Fitting a minibinder to a charged and aromatic site

A site that mixes exposed hydrocarbon with charged groups poses a chemical problem: a binder must cover the greasy patches without stranding polar atoms away from water. The target here, RNA 2',3'-cyclic phosphodiesterase from Clostridiaceae, presented such a site, with phenylalanines lying among lysines, arginines and a few acids. All structures and outcomes below came from computer prediction, and none from a laboratory measurement.

Target sequence: MVKIRIFIAIDFDKSTKSYLQDIKNKLEYYSFKGHFTHEENFHLTLQFIGELQADNIPNLIKSLQECISKHNAFNLSLDKLGGFKKGDSKLMWIGLEHNEKLMRIYEELFLTLKHAKIAFDEKPLKPHITLGRQITLKKEISELINILPIDKLIIPVNTITLMESKQVNGKLKYVSLATFPLNN

Starting binder, a 63-residue minibinder: MFDVKFYYENNNFKSDIDFLNSLREIAKKYGPEYFDLDDLEDFFEELGNDEIAMRFFEFLYEL

Predicted complex (target, then binder):
């Protein structure tokens, strides 16, 4: 039986990923080292599932379509650069302004996976876009937040995506298995 | 220091979620300094599972 690694996410278009890459480049300038997100991999995770038998994917897609089709399209807005530290090591991310429509979709996805008896990470969603981890910064996080302001970029969300995580030519790549349109 | 590779190889986890939650329980019990972050990074790269890595790192940084 073939297993594939999956998660449910909002993927971004090329212009949004390019903006996130520009922020990451600036962050890298103020860093000695780190493990940074590749431009093509920028996303907002809604639900992490992990390995699932490939035979179960068609039924999951059907359940996701039914769930997601009940929700209207919406806009996200970027918030500030954020970070956590553990000693010299930093996790850095870009936050998102609170969005009730996003949180409702998250809650319905949670219930959909529970009813389907699919194991998933039940840790509560804290919406964010990861820039990197194990980063060693040249400045304090609080200083970087002030000198790296984030534009309140409006991101239209018209679809939710079921993503496969795979290695392609030795590199991590997220591949879309299915996209689920939201209502207009 | 916690040997994550030995732990993974000797426990035959049923799912990525069971593994992730077991690591979280160990981190809560013994604290985040029980883990060597470089060893974790190397292990997760070898495993080819960046999603578990990111979610466990986030947990550790928040703990």

In each round, a script mutated the template, meaning the best design so far, and the variant was compared with it. Mutated residues always belong to the binder.

Round 1 changed arginine 55 to alanine. In helix 4, the arginine had rested on the target's Phe48 and formed a salt bridge with its Asp121. The variant ranked worse. Alanine only grazed Asp121, and losing both the charge pair and the cover for the ring was the likely cost.

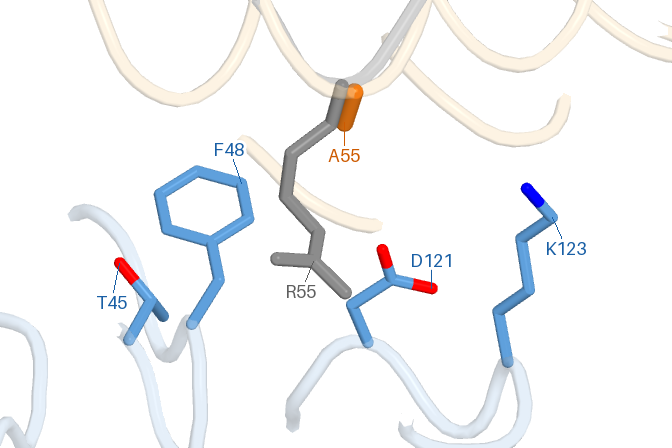
Arginine 55 to alanine near the target's Phe48 and Asp121, with the old side chain gray, the new one orange and target residues blue. Dashes in these pictures mark polar contacts in a single prediction; the discussion ignores those that don't recur across predictions.

Round 2 combined isoleucine 52 to valine, phenylalanine 57 to tyrosine and glutamate 58 to glutamine, all in helix 4. On the target, the isoleucine had touched Phe48 and the phenylalanine Arg133 and Gln134, while the glutamate met Leu91 and hydrogen-bonded to His128 and Thr130. Together they ranked worse. Valine kept Phe48, tyrosine kept only Arg133, and glutamine lost the hydrogen bonds, but no single mutation could be blamed.

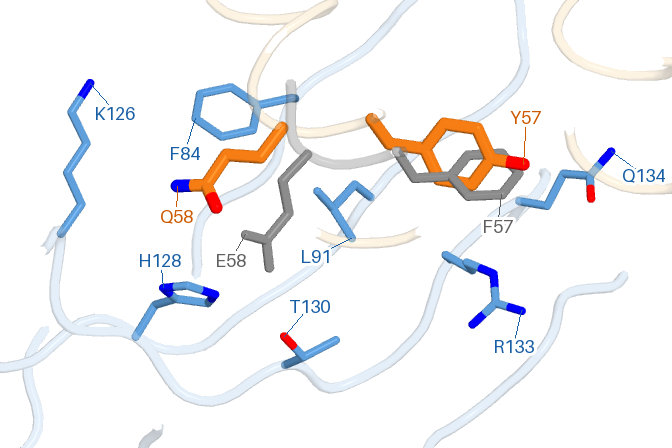
Glutamate 58 to glutamine and phenylalanine 57 to tyrosine, with the target's His128, Thr130, Arg133 and Gln134.

Round 3 took arginine 24 to tryptophan in helix 2, where the arginine had paired with the target's Asp121 and leaned on its Lys123. The ranking became far worse. Tryptophan found no lasting contact, suggesting that a bulky neutral ring could not replace a flexible cation reaching for an acid.

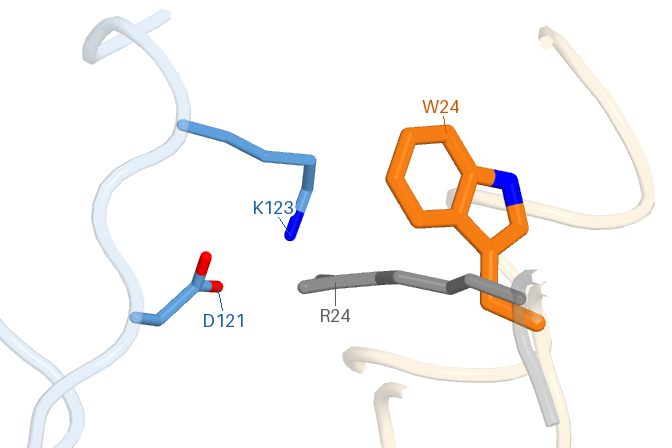
Arginine 24 to tryptophan, with the target's Asp121 and Lys123.

Round 4 changed leucine 37 to tryptophan. From helix 3, the leucine had only brushed the target's Ser89 and Gln134. This design ranked better and became the template. Tryptophan lay against the target's Lys86 and Gln134, and the binder's Tyr61 gained a hydrogen bond to the backbone of target Lys90. The larger ring probably spanned a gap that leucine had left open.

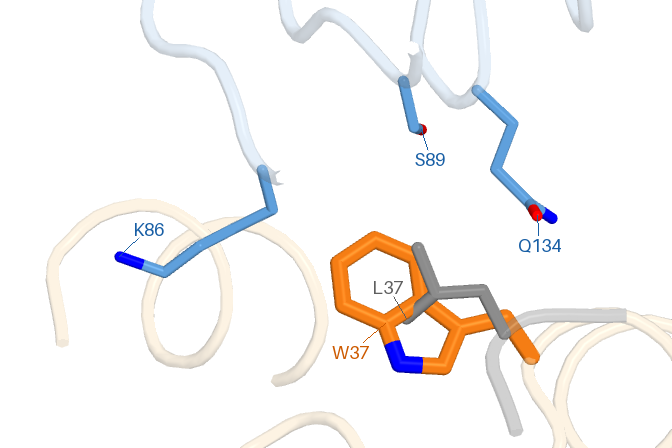
Leucine 37 to tryptophan, with the target's Lys86, Ser89 and Gln134.

Round 5 tried tyrosine 61 to asparagine. This helix 4 tyrosine had nestled among the target's Phe84, Lys85, Lys86, Ser89, Lys90 and Leu91, hydrogen-bonding to Ser89 and to the backbone of Lys90 and Gln134. The result ranked far worse. Asparagine touched only Phe84: although polar, it was presumably too short to fill the pocket or reach those partners.

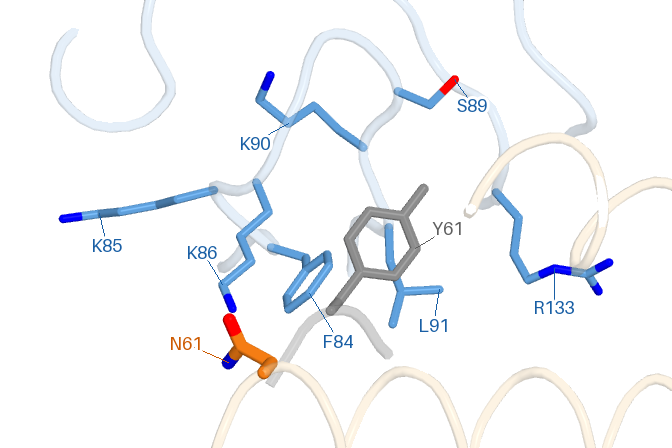
Tyrosine 61 to asparagine, with the target's Phe84, Lys86, Ser89 and Leu91.

Round 6 changed the same pocket-filling tyrosine 61 to tryptophan. It too ranked far worse. Tryptophan retained only the target's Phe84, so aromatic character was evidently not enough. Its wider ring may not have fitted, and it lacked the hydroxyl.

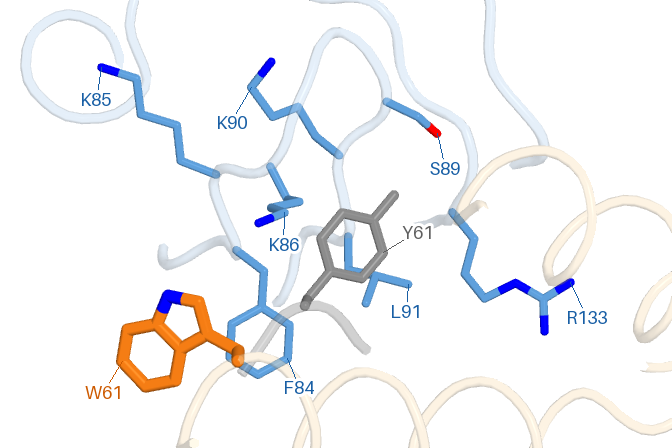
Tyrosine 61 to tryptophan, with the target's Phe84, Lys86, Ser89 and Leu91.

Round 7 shortened isoleucine 17 to valine in helix 2. The isoleucine had sat against the target's Phe48, Ile49, Ala119, Phe120 and Asp121. The ranking was about the same, and the template stayed. Valine gave up Ile49 and Ala119 but held the rest, which suggested that the outer contacts were dispensable.

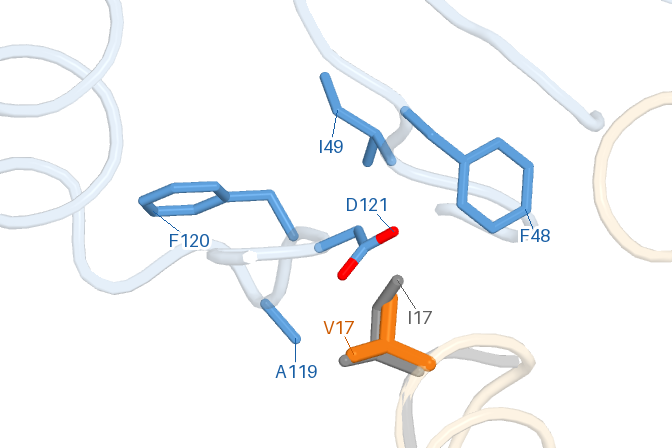
Isoleucine 17 to valine, with the target's Phe48, Ile49, Ala119 and Phe120.

Round 8 mutated tyrosine 61 to leucine, replacing the ring that had bridged the target's Phe84 and Ser89. The design ranked far worse. Leucine reached the target's Phe84, Lys86 and Leu91 but made none of the hydrogen bonds. Taken together, the replacements implied that this pocket needed both a flat ring and a well-placed polar tip.

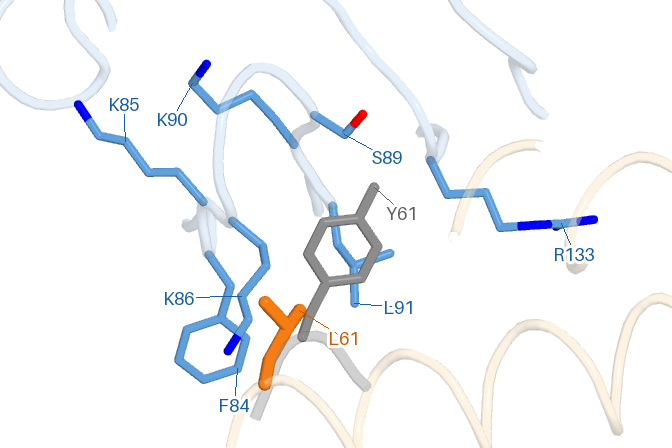
Tyrosine 61 to leucine, with the target's Phe84, Lys86, Ser89 and Leu91.

Round 9 joined glycine 48 to phenylalanine, glutamate 51 to glutamine and glutamate 62 to tyrosine. The loop glycine's backbone had hydrogen-bonded to the target's Arg5. In helix 4, Glu51 had met the target's Phe7, Phe48, Tyr174 and Ser165, while Glu62 touched its Phe84 and paired with its Lys123 and Lys126. This combination ranked far worse. Phenylalanine lay against Arg5, glutamine kept Phe7 and bonded to the target's His43 and Thr45, and tyrosine bonded to Lys126. Lost salt bridges or a stiffer loop might explain the drop, but the effects could not be separated.

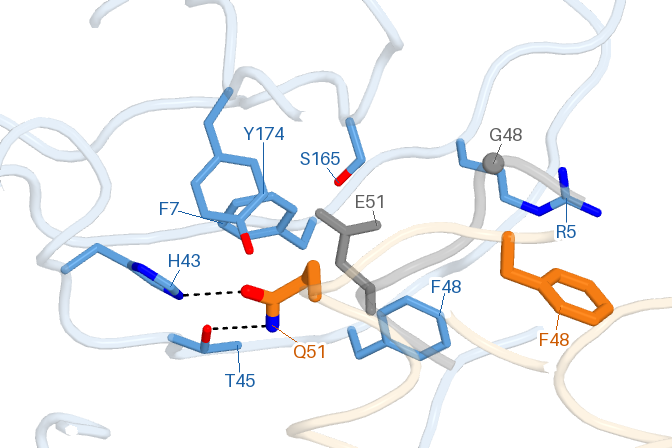
Glutamate 51 to glutamine and glycine 48 to phenylalanine, with the target's Arg5, Phe7, His43 and Thr45.

Round 10 changed isoleucine 52 to leucine, at a position that had touched the target's Phe48. The variant ranked better and took over as the template. Leucine met the same ring, and the binder's Glu51 gained a hydrogen bond to target His43, while its Glu58 lost the one to target Thr130. The contacts offered no clear explanation, though leucine generally suits a helix better than isoleucine.

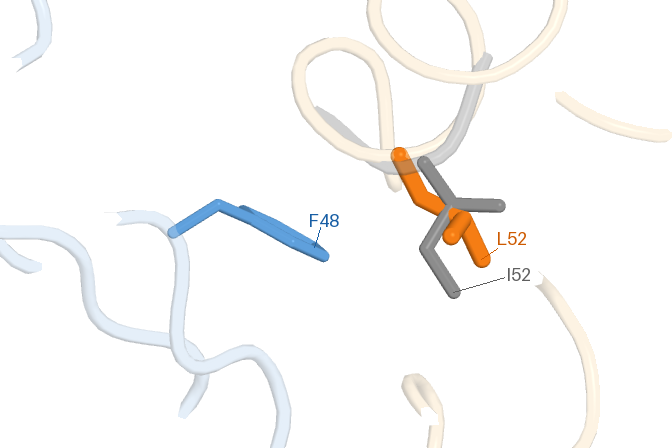
Isoleucine 52 to leucine, with the target's Phe48.

Round 11 combined lysine 14 to arginine, leucine 52 to alanine and tyrosine 61 to leucine. The loop lysine had grazed the target's Lys3, the leucine had touched its Phe48, and the tyrosine had occupied its pocket. A far worse ranking followed. Arginine made a backbone hydrogen bond with Lys3 and alanine still met Phe48, but Leu61 again lacked tyrosine's hydrogen bonds. Given round 8, that mutation alone could have accounted for the drop.

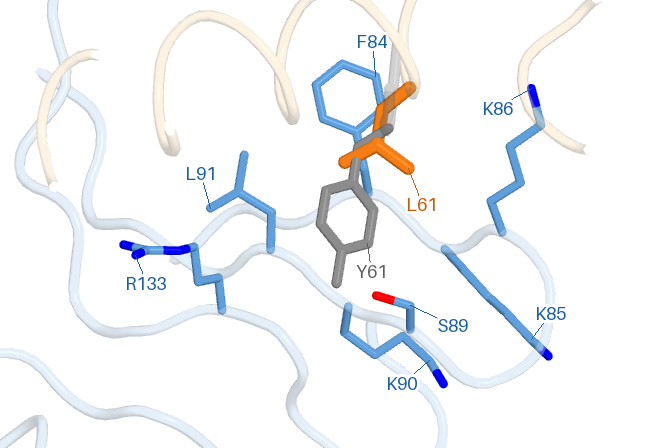
Tyrosine 61 to leucine in the combined variant, with the target's Phe84, Lys86, Ser89 and Leu91.

Round 12 changed glutamate 58 to methionine. In this template, the glutamate had touched the target's Leu91 and hydrogen-bonded to its His128. The two designs ranked about equally, so the template was kept. Methionine lay against both residues, apparently making up in nonpolar contact for the missing hydrogen bond.

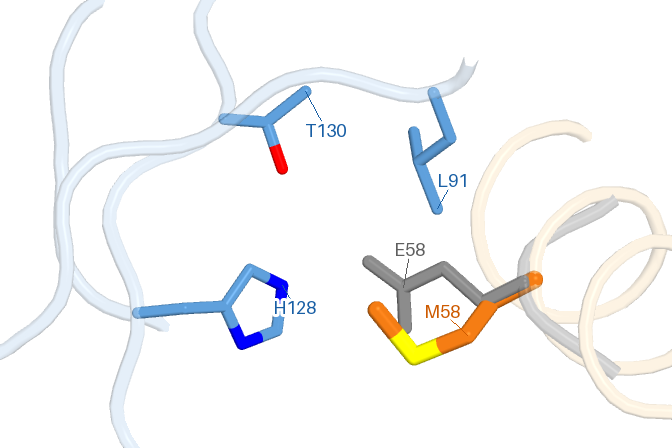
Glutamate 58 to methionine, with the target's Leu91, His128 and Thr130.

Round 13 reversed a charge, aspartate 16 to lysine. This helix 2 aspartate had touched the target's Gly50 and Glu51, hydrogen-bonding to the latter's backbone despite their like charges. The reversal ranked far worse. Lysine formed a salt bridge with the target's Glu51 but lost the backbone bond and Gly50. That bond may have mattered more than the repulsion, and the target's nearby Arg5 probably also favored an acid.

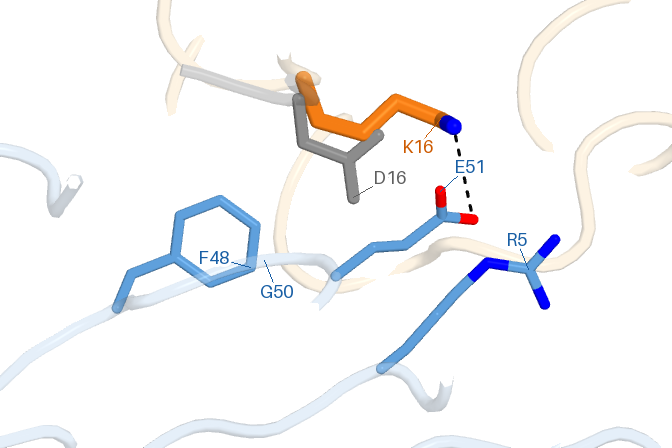
Aspartate 16 to lysine, with the target's Arg5, Gly50 and Glu51.

Round 14 made three loop mutations: serine 15 to asparagine, proline 32 to alanine and asparagine 49 to aspartate. The old residues had respectively grazed the target's Ala119, touched its Lys86 and rested on its Arg5. The set ranked better, and all three were carried forward. The first two positions kept their contacts. Asp49 touched the target's Phe48 and formed a salt bridge with Arg5, which also paired with the binder's Asp16. Charge matching was a plausible reason, although no variant isolated it.

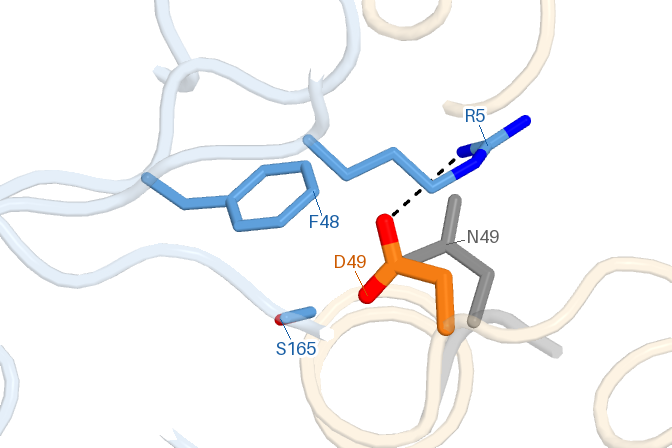
Asparagine 49 to aspartate, with the target's Arg5, Phe48 and Ser165.

Round 15 brought together arginine 24 to leucine, glycine 48 to arginine and leucine 52 to aspartate. On the target, the arginine had paired with Asp121, the glycine had skimmed Arg5, Ser165 and Gln167, and the leucine had covered Phe48. The variant ranked far worse, and the model could not place it reliably on the target. Removing a salt bridge, putting a cation near Arg5 and setting an acid against a phenyl ring were all possible causes.

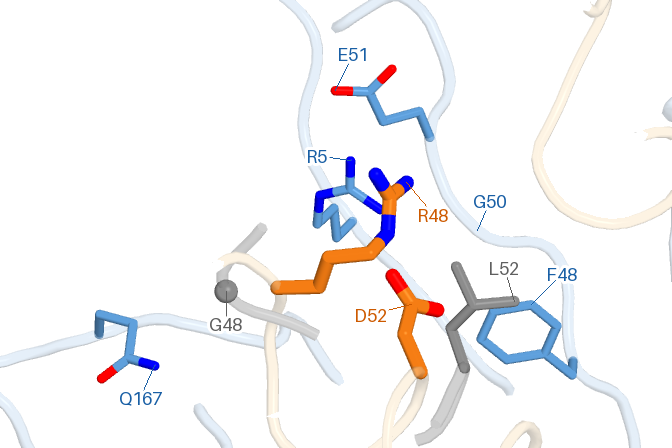
Glycine 48 to arginine and leucine 52 to aspartate, overlaid on the earlier design's pose, with the target's Arg5, Phe48 and Gln167.

Round 16 changed leucine 60 to histidine in helix 4, where the leucine had made only glancing contact with the target's Lys86. This ranked far worse, although histidine gained a backbone hydrogen bond with Lys86. The interface did not explain the result; perhaps the leucine had supported the binder's own fold.

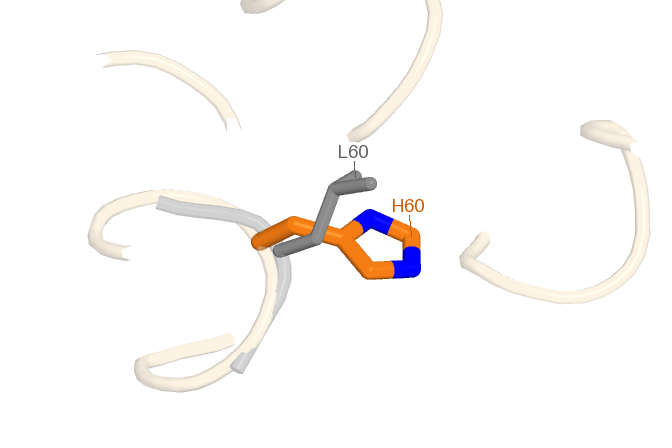
Leucine 60 to histidine, with no target residue near enough to be drawn.

The best design was the template from round 14, carrying Asn15, Ala32, Trp37, Asp49 and Leu52. It ranked far better than the starting binder, and its interface was predicted with confidence.

Final sequence: MFDVKFYYENNNFKNDIDFLNSLREIAKKYGAEYFDWDDLEDFFEELGDDELAMRFFEFLYEL

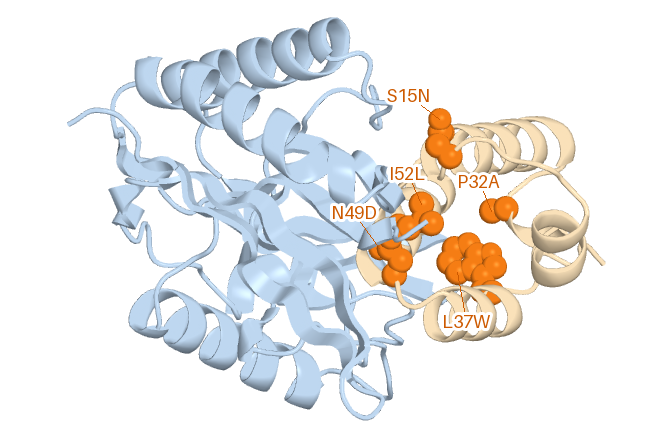
The final complex, with the target pale blue, the binder pale orange and side chains that differ from the start as orange spheres.

Against this target, the predictions favored tyrosine at binder position 61, filling the pocket by the target's Phe84 and Leu91, with tryptophan at 37 alongside Lys86 and Gln134. They favored covering the target's Phe48 with leucine at binder position 52 and a branched hydrophobic residue at 17, and meeting its Asp121 with arginines at 24 and 55. Near the target's Arg5 they favored aspartate at binder position 16 and, less certainly, at 49. Position 58 accepted glutamate or methionine. The changes they disfavored were replacing the binder's Tyr61, removing either arginine, reversing the charge at 16, and making Leu60 polar merely because it seemed idle at the interface.